Researcher: The starting design is a 64-residue minibinder against a DUF2442 domain-containing protein from Bifidobacterium, possibly a single domain of it.

Target: MPDISLNCTRLDSNVIEIEFDDGLLHYRLNLSSNAAHTLLTLIDSVLKEPSANKLERIEDLRFDVWDDGGNRYGIRVSNHGASITGRVSAIELDTFADKLEQFEFGVQTGVGLSKPEE

Starting design: HIDLDPLFPYVERELAKRGNSVDPYAYPWRIEVRREDGLTVVTFRDPDGRTTVIVRVNFPARAQ

How does it sit?

Modeller: The structures and binding changes all come from computation, not measurement. The binder's third strand pairs with the target's L24 to N30 stretch through backbone hydrogen bonds. Binder loop residues 20 to 29 meet target H80 to T85, while L15 and R18 on the first helix reach target L25 and D22, respectively.

Researcher: The first candidate has R to N at position 50 and V to I at position 55. Better binder, worse, or equivalent?

Modeller: Far worse, by prediction, with no reliable pose. Binder R50 forms salt bridges with target E59 and D60, which short, neutral asparagine cannot replace. That may be the cost, though V55 changes too.

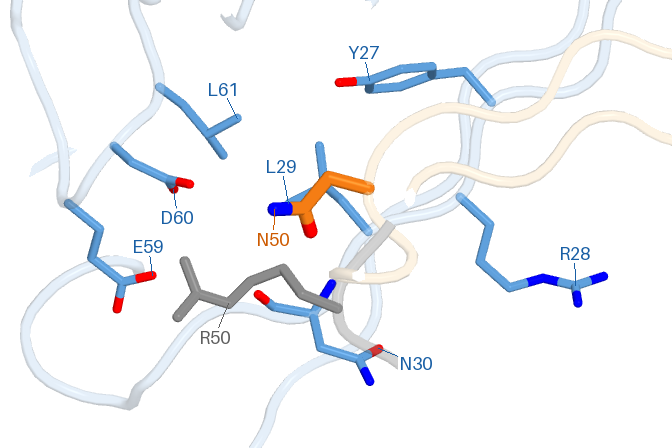
R to N at position 50, overlaid on the parent's pose near target E59 and D60, with the old side chain gray, the new orange and target residues blue. Each close-up shows one of several predicted models, with close polar atoms joined by dashes; the discussion ignores those that don't recur across predictions.

Researcher: Do N to S at position 20 and V to I at position 53 favour complex formation?

Modeller: It is predicted to be strongly disfavoured, and the placement is uncertain. Binder N20 hydrogen-bonds to the target's T85 backbone, which serine may not reach. Isoleucine could also crowd target L25 and Y27, where the valine rests.

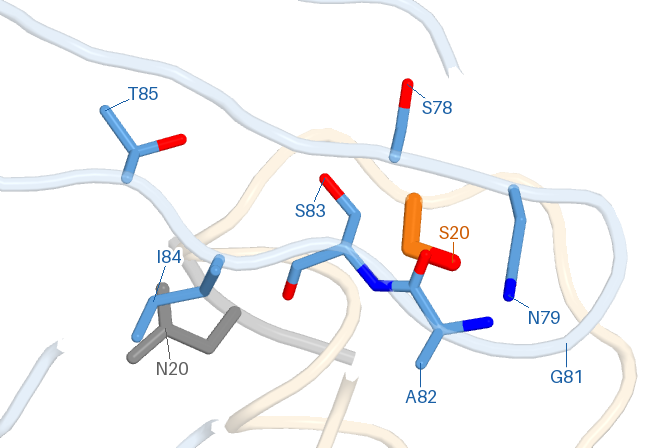
N to S at position 20, overlaid on the parent's pose beside target I84 and T85.

Researcher: Do T to S at position 52 and V to F at position 55 improve binding, or are they a liability?

Modeller: A predicted liability, leaving no dependable pose. Binder T52 pairs with target R28 through its backbone, and V55 only grazes target L24 and L25. Serine may support the strand less well, or phenylalanine may not fit.

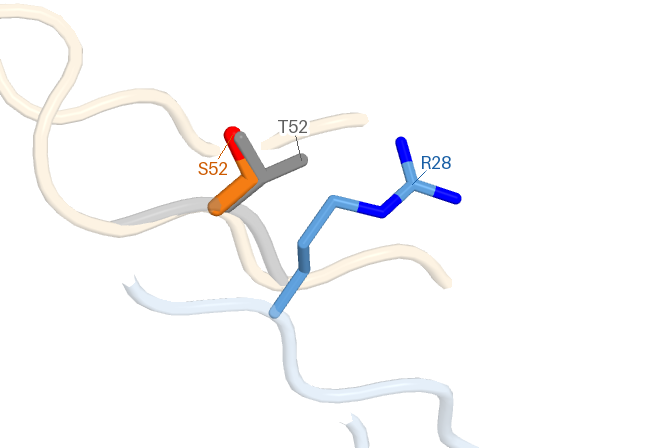
T to S at position 52, with target R28.

Researcher: How do R to N at position 18 and V to Y at position 22 compare with the parent sequence?

Modeller: The candidate probably underperforms it badly, with no settled binding mode. Binder R18 lies against target P2 and L24 and forms a salt bridge with D22. Asparagine lacks that reach and charge, while tyrosine adds bulk near target G81 and A82.

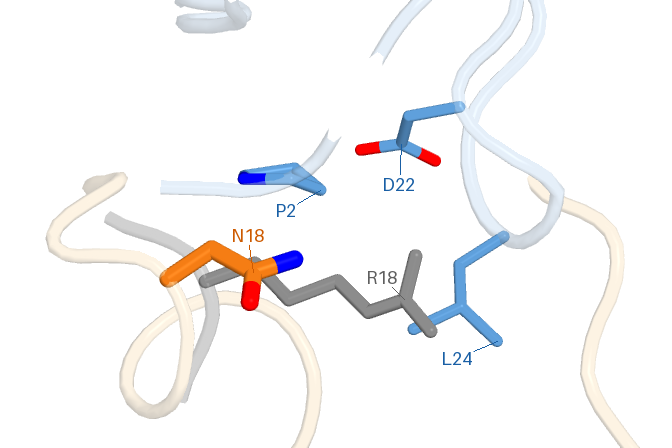
R to N at position 18, with target P2, D22 and L24.

Researcher: Evaluate S to F at position 21 with V to I at position 55.

Modeller: A far worse binder is predicted, without a trustworthy pose. Binder S21 shares a backbone hydrogen bond with target S83, and a large ring might disturb that close approach. The isoleucine also appears in the first candidate, so it could contribute.

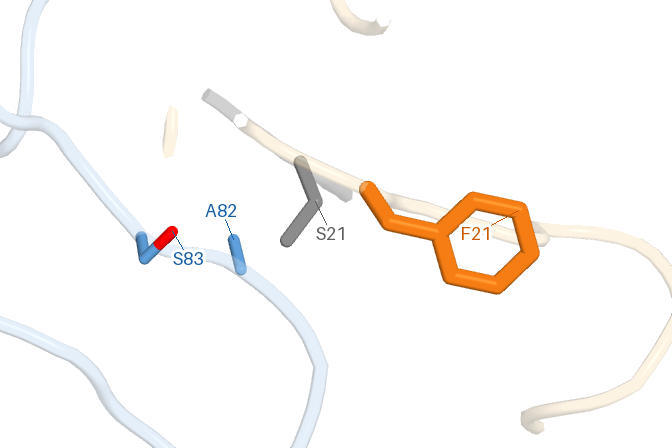
S to F at position 21, with target A82 and S83.

Researcher: Is the complex favoured by Y to H at position 27 and R to M at position 56?

Modeller: It is heavily disfavoured in the model, and no clear arrangement emerges. Binder Y27 covers target H80 and G81, and histidine offers less surface. R56 bonds to target L24 through its backbone, which methionine retains, so the contacts don't explain any cost there.

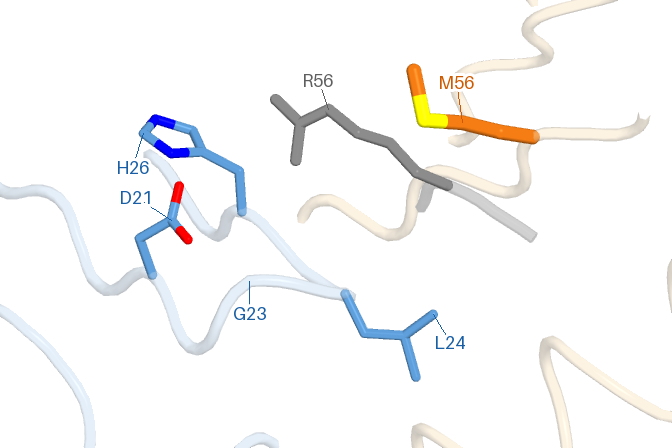
R to M at position 56, overlaid on the parent's pose near target L24 and H26.

Researcher: Do D to N at position 23 and I to V at position 54 help or hurt?

Modeller: They are expected to hurt greatly, leaving the pose unresolved. Binder D23 and I54 make backbone bonds to target G81 and H26, respectively. Valine might cover H26 less well, but the contacts hardly explain so large a drop from such conservative edits.

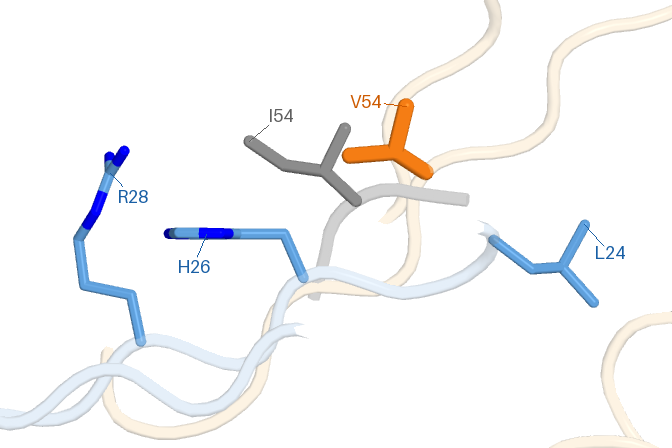
I to V at position 54, overlaid on the parent's pose beside target H26.

Researcher: How do R to I at position 50 and T to F at position 52 fare against the parent sequence?

Modeller: They probably fall far short, with no credible pose. Isoleucine cannot pair with the carboxylates of target E59 and D60, and phenylalanine puts a bulky ring opposite target R28. Either could be responsible.

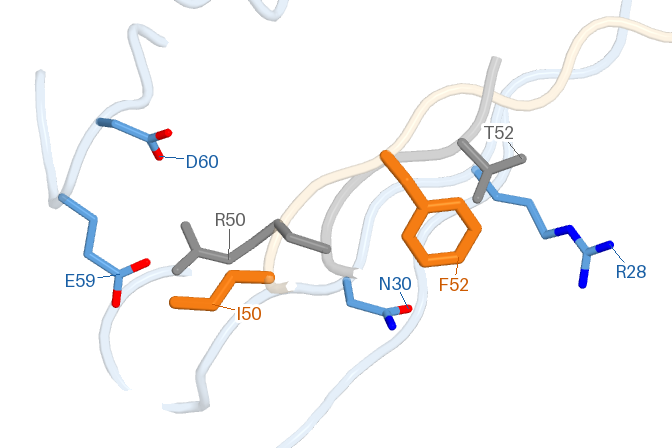
R to I at position 50 and T to F at position 52, with target R28, N30, E59 and D60.

Researcher: Take L to F at position 15 and N to D at position 20. Better, worse, or equivalent?

Modeller: About equivalent, by prediction. Binder F15 keeps target L25 and reaches I84, while D20 adds hydrogen bonds to target S83 and T85. Binder R18 trades target L24 for L25. The added contacts bring no net gain, so the parent sequence stays.

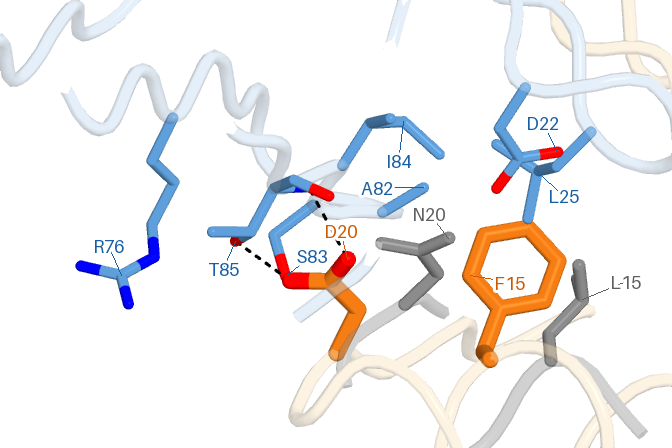
L to F at position 15 and N to D at position 20, with target L25, S83, I84 and T85.

Researcher: Do R to W at position 18 and T to I at position 51 favour or disfavour the complex?

Modeller: They favour it in the model, and this becomes the parent sequence. Binder W18 still lies against target P2, D22 and L24, but loses the salt bridge and hydrogen bond. I51 keeps target Y27 and adds L29. A hydrophobic side chain suits that pair, which may outweigh the lost polar contacts.

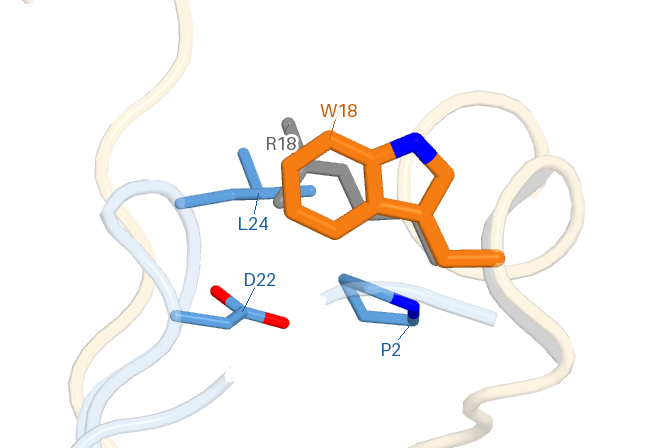
R to W at position 18, with target P2, D22 and L24.

Researcher: Are R to L at position 50 and I to L at position 54 an improvement or a liability?

Modeller: A severe predicted liability, with no reliable placement. Once again the binder gives up the charge facing target E59 and D60. Leucine at 54 also branches differently and may sit less well against target H26.

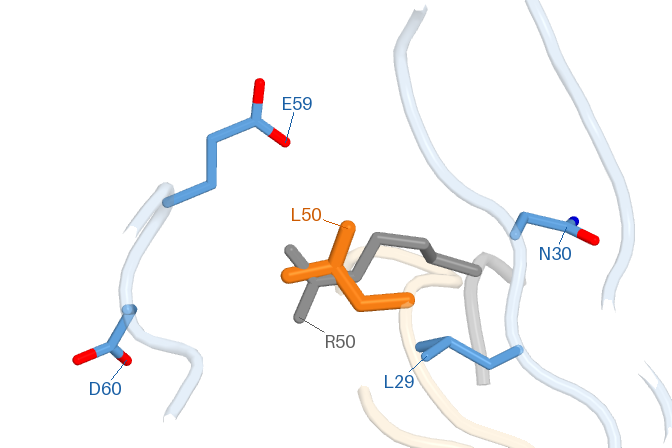
R to L at position 50, with target L29, N30, E59 and D60.

Researcher: Compare V to Y at position 22 plus I to L at position 51 with the parent sequence.

Modeller: It probably does much worse, and its pose is uncertain. Leucine may fit target Y27 and L29 less well than isoleucine. However, both candidates with tyrosine at binder position 22 fare badly, so crowding near target G81 and A82 is also plausible.

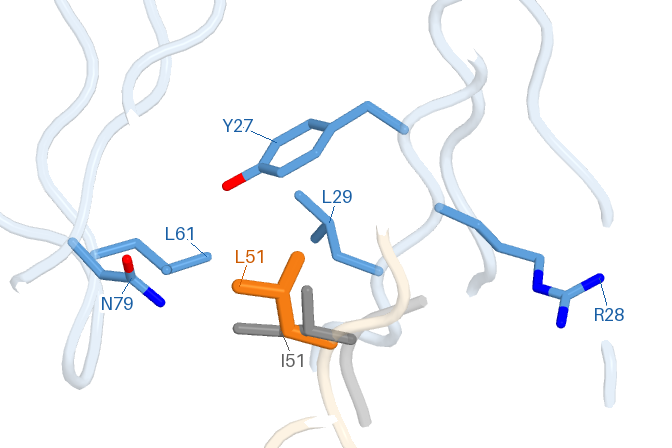
I to L at position 51, with target Y27 and L29.

Researcher: What sort of binder results from W to F at position 18 and T to Y at position 52?

Modeller: A far worse one, the model predicts, without a dependable pose. Phenylalanine offers target P2, D22 and L24 less surface than tryptophan. Binder T52 has now given way to smaller and larger residues without success, suggesting that threonine's branched shape supports the strand.

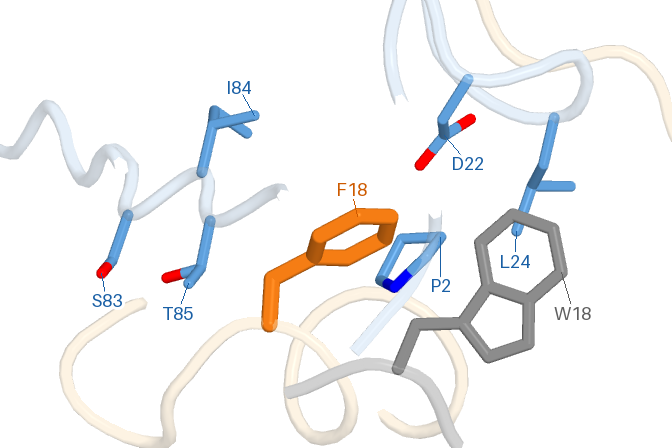
W to F at position 18, overlaid on the parent's pose near target P2, D22 and L24.

Researcher: Is complex formation favoured by P to A at position 6 and N to H at position 20?

Modeller: Favoured, by prediction, and both edits carry forward. Binder H20 keeps asparagine's hydrogen bonds to target D22 and the T85 backbone, and its ring extends contact from I84 to target F20, L25 and T85. Binder G19 also gains a backbone bond to T85. Position 6 makes no lasting target contact, though alanine could help the helix.

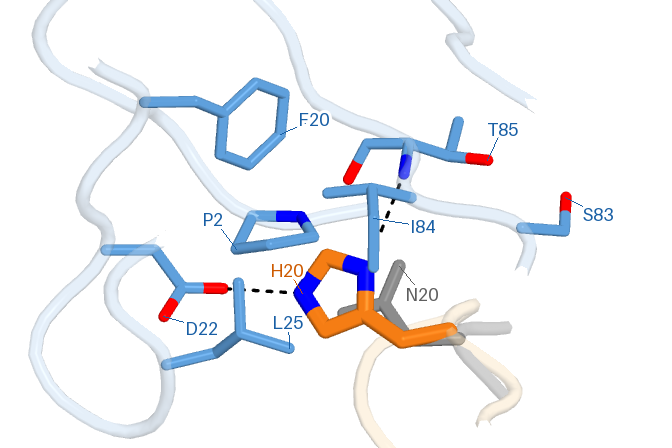
N to H at position 20, with target F20, D22, L25, I84 and T85.

Researcher: Do E to K at position 14 and V to R at position 53 improve binding or impair it?

Modeller: They are predicted to impair it sharply, and no convincing pose remains. Binder E14 only brushes target L24, whereas V53 sits against target L25 and Y27. Forcing a long, charged arginine into that hydrophobic spot seems the likelier problem.

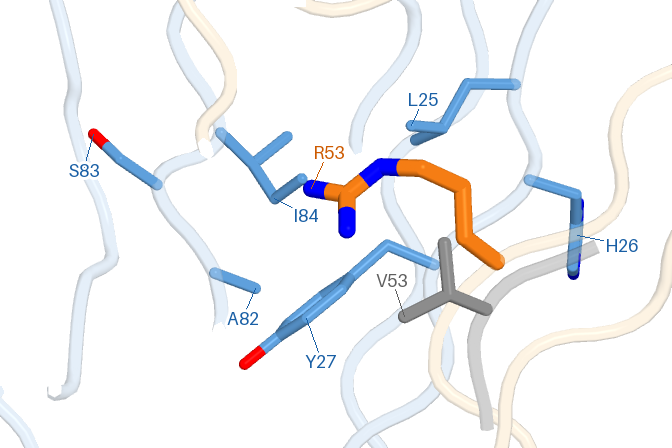
V to R at position 53, overlaid on the parent's pose near target L25 and Y27.

Researcher: How do V to A at position 22 and R to Q at position 45 measure up to the parent sequence?

Modeller: They probably underperform it. Binder A22 loses valine's faint touch on target I84, and position 45 has no persistent contact either way. Elsewhere, binder H20 and S21 gain contacts, while W18 loses target D22 and V55 loses target L24. These mixed shifts leave the cause unclear.

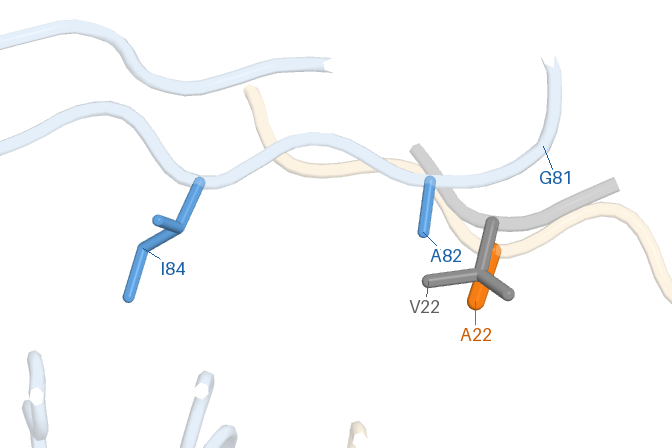
V to A at position 22, with target G81, A82 and I84.

Researcher: Evaluate W to R at position 18 with V to A at position 53.

Modeller: A better binder is predicted, and both edits are kept. Binder R18 restores the salt bridge and hydrogen bond to target D22. A53 only skims target L25 to Y27, yet binder I54 gains contact with H26 and H20 with P2, although G19 loses its bond to T85. Alanine may let the chains settle closer, but neither edit is tested alone.

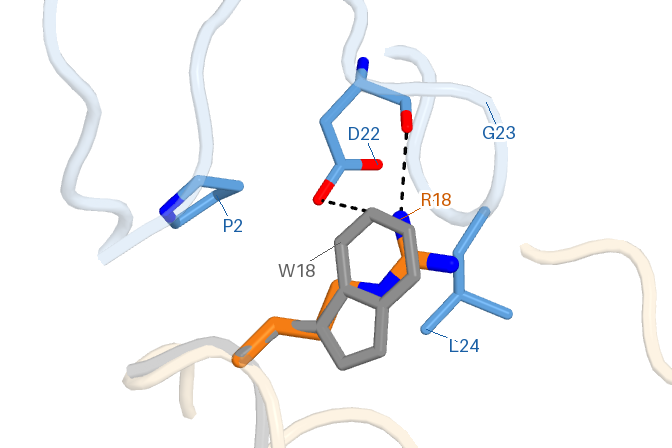
W to R at position 18, with target P2, D22 and L24.

Researcher: Which design is best overall?

Modeller: That last candidate, predicted to bind far better than the start, with a confidently modelled interface. It carries A6, H20, I51 and A53, with the original R18 restored.

Final design: HIDLDALFPYVERELAKRGHSVDPYAYPWRIEVRREDGLTVVTFRDPDGRITAIVRVNFPARAQ

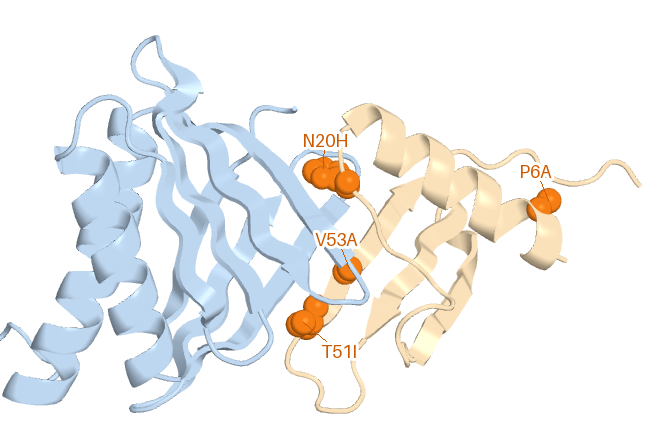
The final complex, with the target pale blue, the binder pale orange and side chains differing from the start as orange spheres.

Researcher: What does this target want from a binder?

Modeller: The predictions favour backbone pairing from binder positions 50, 52, 54 and 56 to target N30, R28, H26 and L24, and from 21 and 23 to target S83 and G81. Around this they favour arginine at 50 for target E59 and D60, and arginine at 18 for target D22, though tryptophan is tolerated there. Histidine at 20 combines hydrogen bonding with ring contact, isoleucine at 51 covers target Y27 and L29, and the binder's aromatic Y27 and W29 lie over target H80 to A82.

They also favour keeping T52 and I54, with a small residue at 53. They discourage removing the charge at 50 or adding bulk at 21, 22, 52, 53 or 55. Every edit comes paired with another, so each single-position preference remains an inference.